Scientist: The chemical problem here is a mixed surface. The site combines strands and loops, and it sets a cluster of aspartates beside small greasy patches of valine, alanine and proline. A binder has to answer the negative charge and also cover the patches. The target is aminodeoxychorismate/anthranilate synthase component 2 from Actinomycetes, possibly one domain of it.

Target sequence: MRSLLIDAQDSFVYIIAQYLRTLGGTADVIRSADADGDAINRAGYDLVLLGPGPGTPTDAGHTQLMSHLAIDQAIFGVCLGHQAIAEHFGASIGRADRPMHGKQSSVTHDGSGVFTALPSPLAVTRYHSLAVDPSTVPDELVVSATADDGTIMALRHDHRPIESVQFHPESIGTDFGIEMLRSFVCAHGLTGRGRA

The binder is a nanobody, numbered sequentially along the chain shown.

Starting nanobody: QVQLQESGGGLVQAGGSLRLSCAVSGSNVRNLILGWYRQAPGKQREFVASITYLGTTNYRDSVKGRFTISRDNAKNTVYLQMNSLKPEDTAVYYCNAERGGFVGDDGDNQYWGQGTQVTVSS

What does it do at the interface?

Colleague: All of this is computed: nobody has measured binding, and both the structures and the effects we discuss come from a structure prediction model. In the starting model, CDR1 places Arg30 in a salt bridge with target Asp139 and Asn31 against Pro134 and Val137. In CDR2, Tyr53 packs on Val143 and Thr146, and Leu54 on Thr108. In CDR3, Arg99 pairs with Asp133, Phe102 covers Gly94, Ala131, Val132, Asp133 and Pro134, and the backbones of Gly101 and Val103 bond to the target's backbone. This design is the first reference.

Scientist: Trial 1 makes two changes, Asn31Ser in CDR1 and Phe102Leu in CDR3. How do they fare?

Colleague: Together they bring a large predicted loss, so the reference stays. Asn31 was resting on Pro134 and Val137, and Phe102 on the patch from Gly94 to Pro134. With both replaced, the model can't place the binder confidently, so the new contacts can't be read. Leucine is greasy but lacks the flat ring, which may leave that patch poorly covered. The pair doesn't show which change matters more.

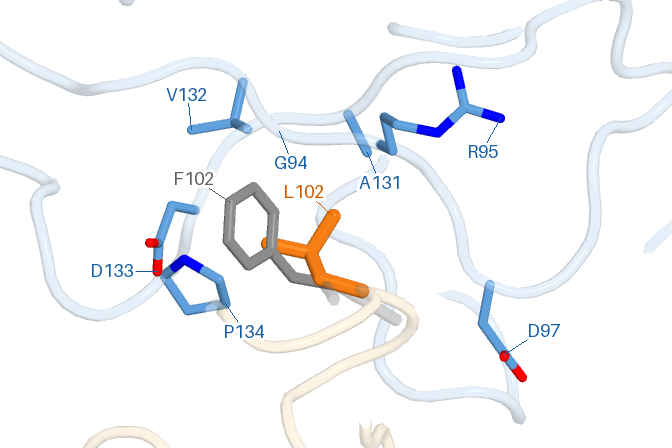
Close-up of Phe102Leu, with the old side chain in gray, the new one in orange and target residues Gly94, Arg95, Asp97, Ala131, Val132, Asp133 and Pro134 in blue. These views use one predicted model apiece and draw its polar contacts as dashes; the discussion ignores those that don't recur across predictions.

Scientist: Trial 2 pairs Asn31Asp with Arg99Lys. The second keeps the positive charge. Is that enough?

Colleague: The pair is strongly disfavored by the calculation, and the reference is unchanged. Arg99 had its salt bridge to Asp133 and also lay against Pro134 and Ser135; Asn31 touched Pro134 and Val137. Neither replacement has a trustworthy position in the new model. One plausible reason is that an aspartate at 31 adds negative charge to a surface already rich in it, but the lysine could be contributing too.

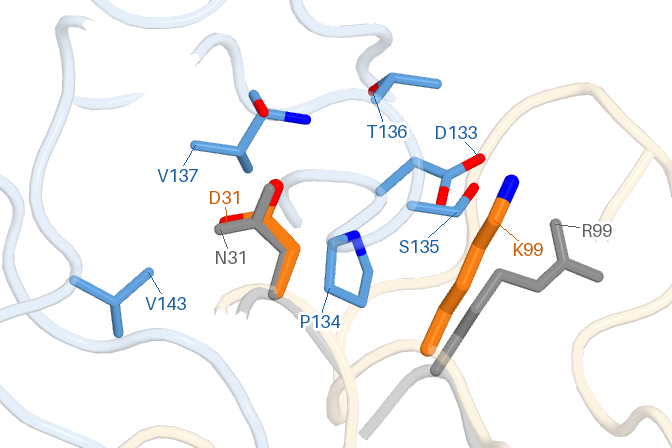
Close-up of Arg99Lys and Asn31Asp, the variant laid onto the earlier design's pose, with target residues Asp133, Pro134, Ser135, Thr136, Val137 and Val143.

Scientist: Trial 3 combines Leu54Pro in CDR2 with Tyr111Asn late in CDR3. What happens?

Colleague: The two are predicted to be about neutral together, and the reference is kept. Leu54 loses its packing on Thr108, and Tyr111 had only grazed Ser135. Tyr53 also leaves Val143, and Phe102 leaves Ala131. Since Leu54 met just one target residue in this reference, there was perhaps little to lose there.

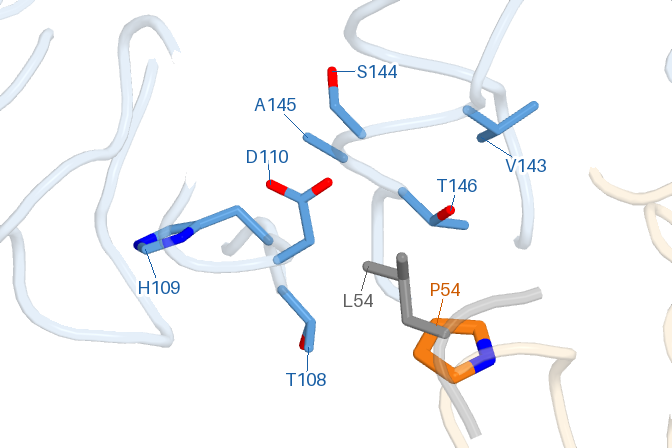
Close-up of Leu54Pro, with target residues Thr108, His109, Asp110, Val143, Ser144, Ala145 and Thr146.

Scientist: Trial 4 trims two side chains by one carbon each: Ile33Val in CDR1 and Glu98Asp in CDR3. Neither has a steady contact with the target. Does the pair matter?

Colleague: It is predicted to impair binding, plainly though not drastically, so we go on from the same reference. The model no longer settles on a reliable arrangement. With no steady contacts at either position beforehand, the interface doesn't explain the result. The cause may lie in how the loops are supported, but that is a guess.

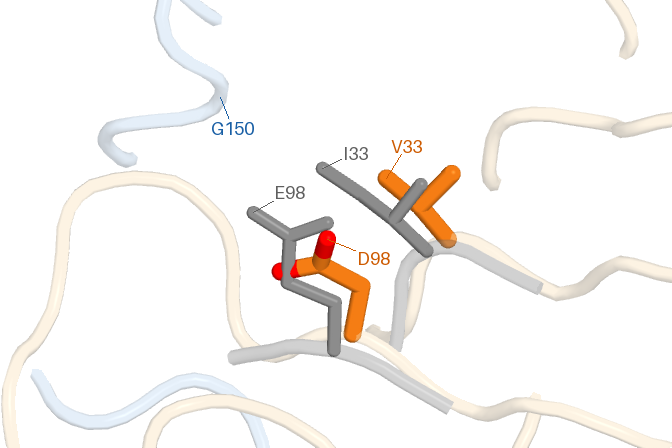
Close-up of Ile33Val and Glu98Asp, with target residue Gly150.

Scientist: Trial 5 is a single change, Gly101Gln in CDR3. What does a side chain do there?

Colleague: A large predicted loss, and here one change carries all of it. The reference holds. Gly101 bonds through its backbone to the backbones of Asp97 and Asp149, and with glutamine the model finds no dependable pose. The likely reason is size: glycine brings no side chain to a close backbone contact, while glutamine has to fit a long one in.

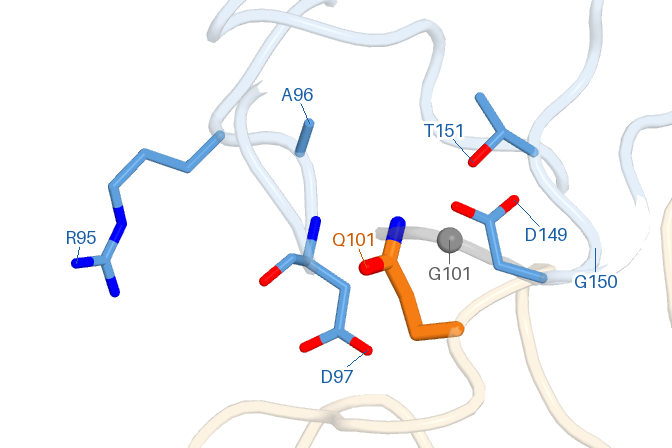
Close-up of Gly101Gln, the variant laid onto the earlier design's pose, with target residues Arg95, Ala96, Asp97, Asp149, Gly150 and Thr151.

Scientist: Trial 6 makes Arg30Met in CDR1 and Val103Phe in CDR3. Both new side chains are greasy. Does the site accept them?

Colleague: The calculation disfavors them heavily as a pair, and the reference remains. Arg30 held a salt bridge with Asp139, while Val103 bonded backbone to backbone with Arg95 and packed on Asp97. Neither arrangement can be recovered with confidence. Methionine has no charge to offer Asp139, which probably hurts, though the bulkier phenylalanine may share the blame.

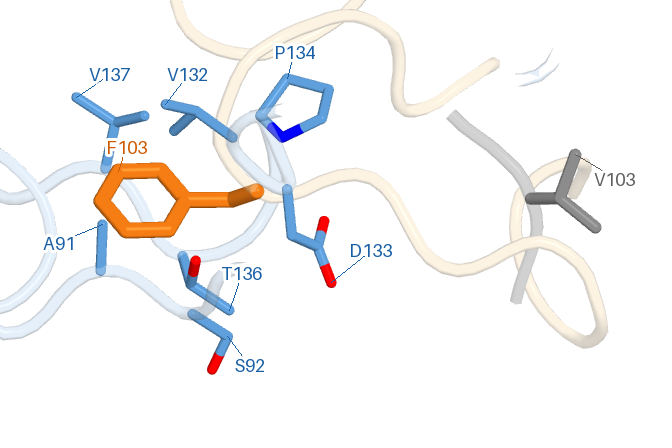
Close-up of Val103Phe, the variant laid onto the earlier design's pose, with target residues Ala91, Ser92, Val132, Asp133, Pro134, Thr136 and Val137.

Scientist: Trial 7 is Gly55Leu, in CDR2. Glycine 55 makes no steady contact with the target. What does leucine do?

Colleague: It is predicted to boost binding, a clear gain, and the design with Leu55 becomes the reference. Yet Leu55 itself reaches nothing steadily. The shifts are elsewhere: Asn28 trades its hydrogen bond to Asp139 for one to the backbone of Ser135, where it also packs, and Thr56 gains a hydrogen bond to Thr108. Against that, Ser27 loses its bond to Ser135 and Tyr53 its packing on Thr146. Perhaps leucine steadies the loop, but the contacts don't prove it.

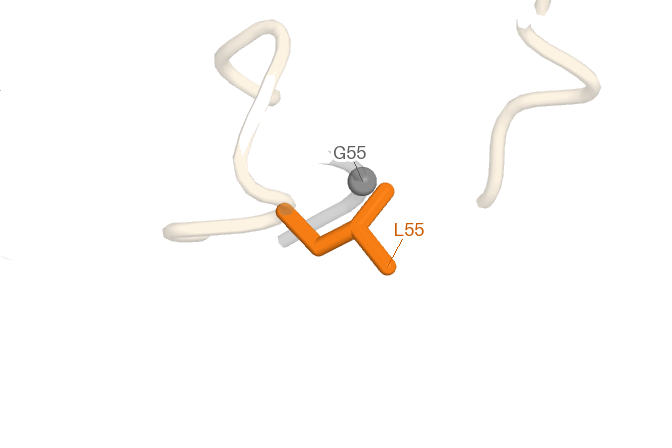
Close-up of Gly55Leu, where no target residue is close enough to be drawn.

Scientist: Trial 8 adds Leu32Ser in CDR1 and Thr52Lys in CDR2 to that reference. Both positions sit at the margin of the contact. What follows?

Colleague: A severe predicted loss, so the Leu55 design stays as reference. Leu32 only skimmed Ser135, and Thr52 only skimmed Thr146, yet with both replaced the binding pose becomes unreliable. Lost contacts this slight can't account for so large an effect. Serine gives up greasy bulk and lysine brings length and charge, either of which might disturb the loops.

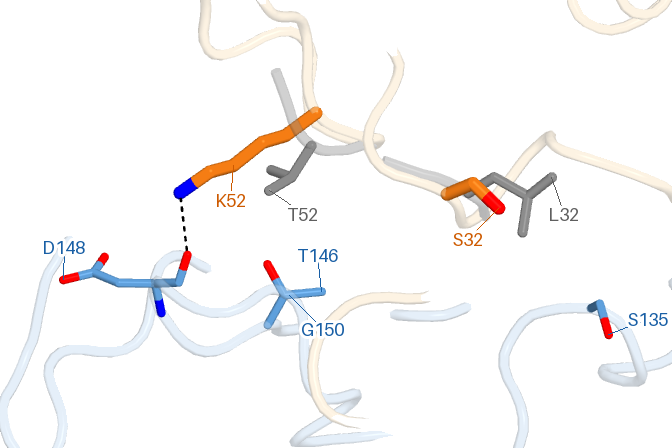
Close-up of Thr52Lys and Leu32Ser, with target residues Ser135, Thr146, Asp148 and Gly150.

Scientist: Trial 9 joins Tyr53Val in CDR2 with Glu98Arg in CDR3. One shrinks a side chain and the other reverses a charge. Which way does it go?

Colleague: The pair is favored by the calculation, a clear gain, and both changes enter the reference. Val53 now packs on Val143, which Tyr53 had barely met, while Arg98 just reaches Asp149. Phe102 also regains Ala131. In exchange, Asn28 gives up its contacts with Ser135, and Thr56 its hydrogen bond to Thr108. Swapping a negative charge for a positive one near these aspartates plausibly helps, but the pair leaves the credit undivided.

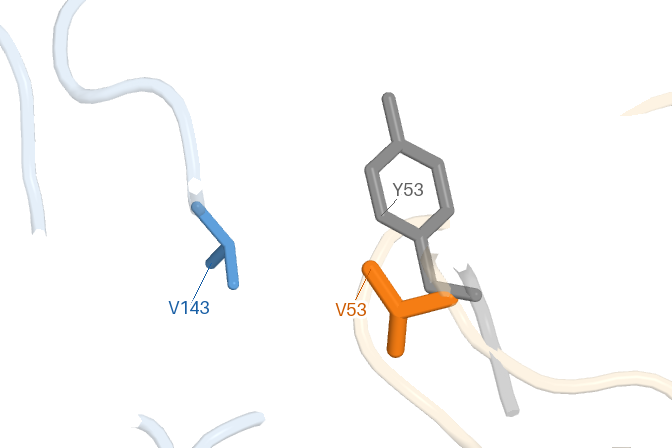
Close-up of Tyr53Val, with target residue Val143.

Scientist: Trial 10 is Phe102Tyr alone. It adds one hydroxyl to the ring. Does that register?

Colleague: Hardly: it is predicted to be neutral, and Phe102 stays in the reference. Tyr102 covers the same five residues, Gly94, Ala131, Val132, Asp133 and Pro134. The large aromatic ring is retained, which is probably why the hydroxyl makes so little difference.

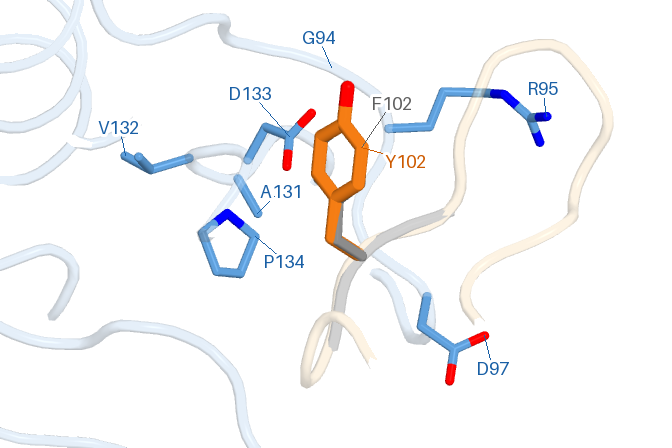
Close-up of Phe102Tyr, with target residues Gly94, Arg95, Asp97, Ala131, Val132, Asp133 and Pro134.

Scientist: Trial 11 makes Leu54Gly in CDR2 and Gly101Arg in CDR3. What do the predictions say?

Colleague: They are predicted to diminish binding severely, so the reference doesn't move. In this reference Leu54 packs on Thr108, His109 and Ala145, more than it met at the start, and glycine has no side chain to replace that. Gly101 still bonds through its backbone to Asp97 and Asp149. The new complex has no credible pose. Gln101 already failed alone, so bulk at 101 is a likely contributor, even with arginine's favorable charge, but the share of Leu54Gly is unknown.

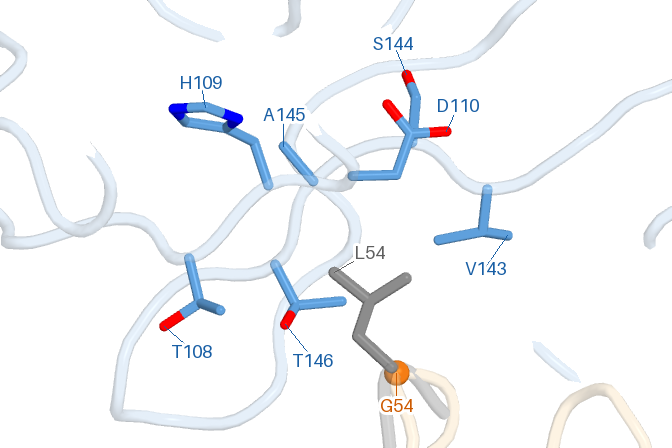
Close-up of Leu54Gly, the variant laid onto the earlier design's pose, with target residues Thr108, His109, Asp110, Val143, Ser144, Ala145 and Thr146.

Scientist: Trial 12 puts Leu54Arg together with Phe102Tyr, which we have just seen alone on this same reference. What does the combination do?

Colleague: It is predicted to be strongly deleterious, and the reference is retained. Tyr102 keeps all its packing and was neutral by itself, so the loss points to Leu54Arg, alone or in combination. Arg54 brushes six residues from Thr108 to Thr146 but packs firmly on none, and Val53 comes away from Val143. Ser27 gains a bond to the backbone of Ser135, with no visible rescue. A long charged chain seems a poor substitute for a compact greasy one here.

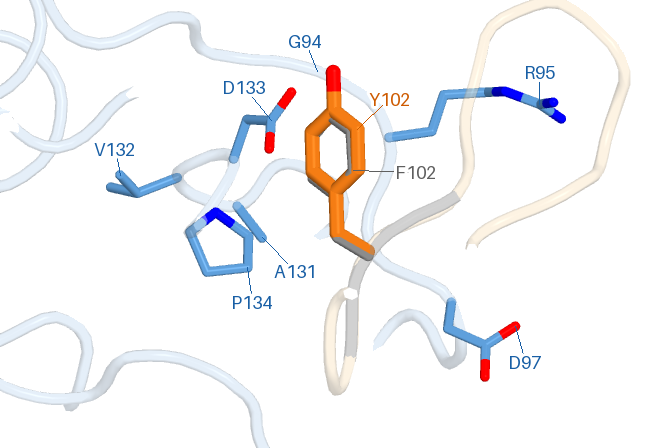
Close-up of Phe102Tyr in the design that also carries Leu54Arg, with target residues Gly94, Arg95, Asp97, Ala131, Val132, Asp133 and Pro134.

Scientist: Trial 13 is Phe102His alone. Histidine is also aromatic. Is that sufficient?

Colleague: Not by this calculation, which shows a large predicted loss; Phe102 remains in the reference. Phenylalanine's broad packing is replaced by a pose too uncertain to interpret. Histidine's ring is smaller and more polar, so it probably covers the greasy patch less well than phenylalanine or tyrosine.

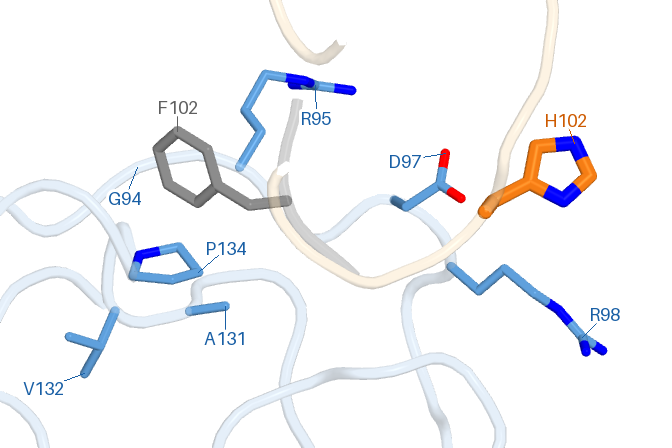
Close-up of Phe102His, the variant laid onto the earlier design's pose, with target residues Gly94, Arg95, Asp97, Arg98, Ala131, Val132 and Pro134.

Scientist: Trial 14 pairs Asn31Tyr with Phe102Thr. An aromatic ring arrives in CDR1 as one leaves CDR3. Does that balance?

Colleague: The exchange is predicted to impair binding badly, and we keep the reference. Asn31 now packs on Pro134 and Val143, and Phe102 on its usual patch; neither replacement can be placed with confidence. Threonine is small and has no ring, which likely leaves the patch exposed. Whether Tyr31 does harm as well can't be separated.

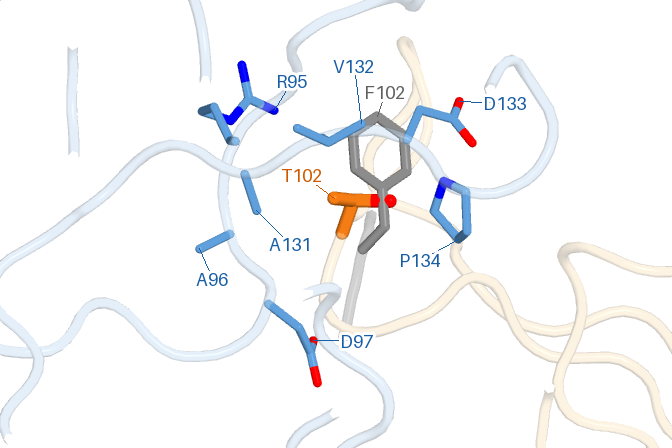
Close-up of Phe102Thr, with target residues Arg95, Ala96, Asp97, Ala131, Val132, Asp133 and Pro134.

Scientist: Trial 15 is Asn58Lys, in CDR2, where asparagine has no steady contact. Does lysine find a partner?

Colleague: It does, but the change is still predicted to be roughly neutral, and the reference keeps Asn58. The lysine side chain hydrogen-bonds to the backbone of Asp148. A flexible, charged chain may give up about as much in being held there as the bond returns.

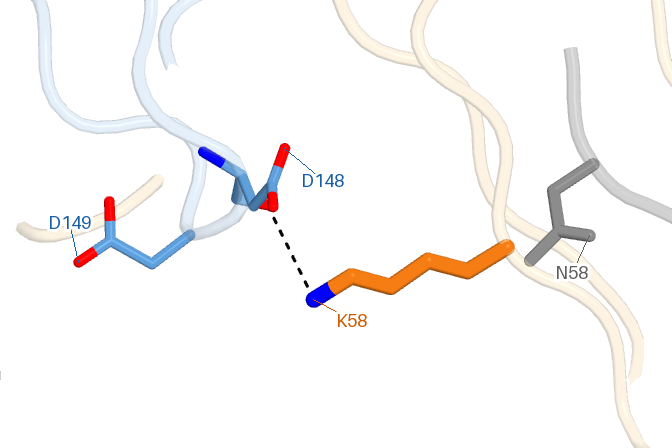
Close-up of Asn58Lys, with target residues Asp148 and Asp149.

Scientist: Trial 16 alters CDR1 twice: Asn28Arg and Asn31Asp. One adds a positive charge and the other a negative one. What is the result?

Colleague: A large predicted loss, leaving the reference as it was. Asn28 only grazed Asp139, while Asn31 packed on Pro134 and Val143. The model offers no firm placement for either new residue. Asp31 was also in the losing pair of trial 2, which fits the idea that more negative charge is unwelcome here, but neither trial isolates it.

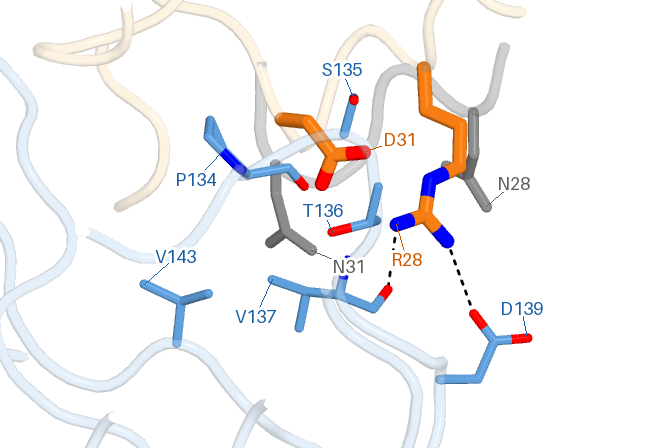
Close-up of Asn31Asp and Asn28Arg, with target residues Pro134, Ser135, Thr136, Val137, Asp139 and Val143.

Scientist: Trial 17 makes Thr56Val in CDR2 and Gly100Asn in CDR3. How does that pair come out?

Colleague: It is heavily disfavored by the calculation, so neither change is adopted. Locally that looks odd: Val56 packs on Thr108, which Thr56 had only grazed, and Asn100 still brushes Asp149, Gly150 and Thr151. But Val53 loses Val143, and Phe102 loses Ala131. Asparagine's added bulk may push CDR3 out of place, though these contacts don't fully explain so large a drop.

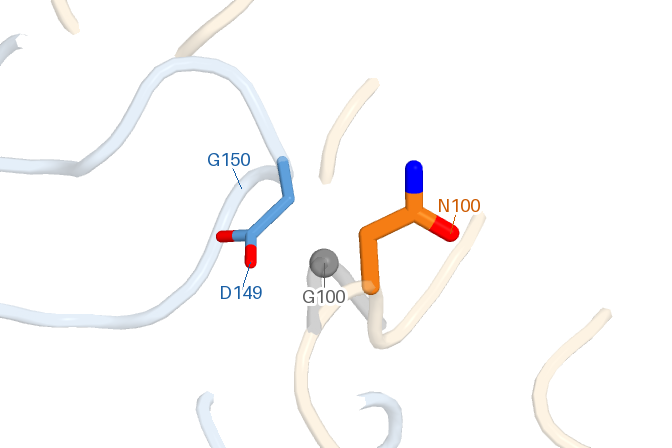
Close-up of Gly100Asn, with target residues Asp149 and Gly150.

Scientist: Trial 18 brings back Ile33Val, now with Gly104Ala in CDR3. What happens this time?

Colleague: The pair is predicted to improve binding clearly, and both changes join the reference. Val33 grazes Asp149 and Gly150, and Ala104 just touches Arg95. Asn28 again bonds to the backbone of Ser135 and packs there, and Leu54 adds Thr146. The costs are Val53's packing on Val143 and Gly101's backbone bond to Asp149. Contacts are both won and lost, so they don't settle why the balance is favorable.

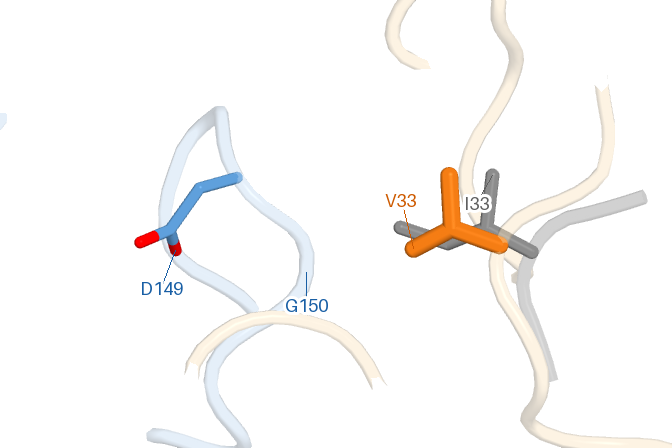
Close-up of Ile33Val, with target residues Asp149 and Gly150.

Scientist: So which design stands as the overall best?

Colleague: The one from that last trial, carrying Ile33Val, Tyr53Val, Gly55Leu, Glu98Arg and Gly104Ala. Its predicted gain over the start is large, and its modelled interface is confident.

Final nanobody: QVQLQESGGGLVQAGGSLRLSCAVSGSNVRNLVLGWYRQAPGKQREFVASITVLLTTNYRDSVKGRFTISRDNAKNTVYLQMNSLKPEDTAVYYCNARRGGFVADDGDNQYWGQGTQVTVSS

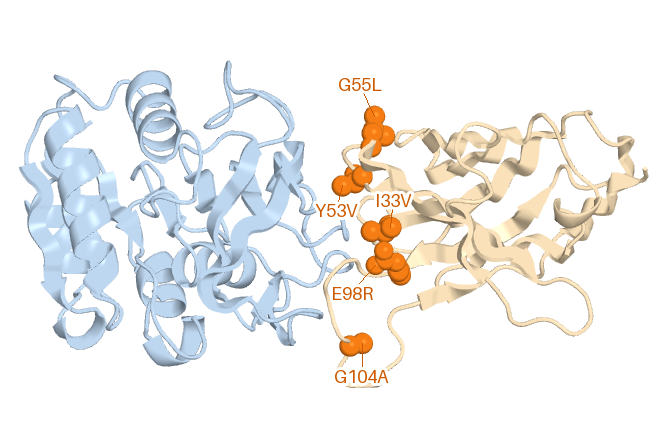
The whole final complex, with the target in pale blue, the binder in pale orange and the side chains that differ from the start as orange spheres.

Scientist: What, then, does this target want from a binder?

Colleague: The predictions favor a large, mostly greasy aromatic ring at 102, over Gly94 and Ala131 to Pro134. Phenylalanine and tyrosine serve equally; histidine alone fails, and leucine and threonine appear only in losing pairs. They favor glycine at 101, where the backbone meets Asp97: glutamine fails alone and arginine fails in company.

For charge, the final model keeps Arg30 on Asp139 and Arg99 on Asp133. Losing either arginine coincides with a large predicted loss, but always beside a second change. Asn31, against Pro134 and Val143, is best left alone, since serine, aspartate and tyrosine all sit in losing pairs.

At 54, a compact greasy leucine suits Thr108, His109, Ala145 and Thr146. Arginine looks harmful there and glycine is suspect, while proline cost nothing in the starting design, when leucine touched less. Leucine at 55 is the one gain seen in isolation, although it works without steady contact of its own.

The gains from Val53 with Arg98, and from Val33 with Ala104, belong to pairs. Val33 also appeared in a losing pair, so it shouldn't be treated as a rule. What the predictions advise against is bulk at 101, small or more polar side chains at 102, and a long charged chain at 54.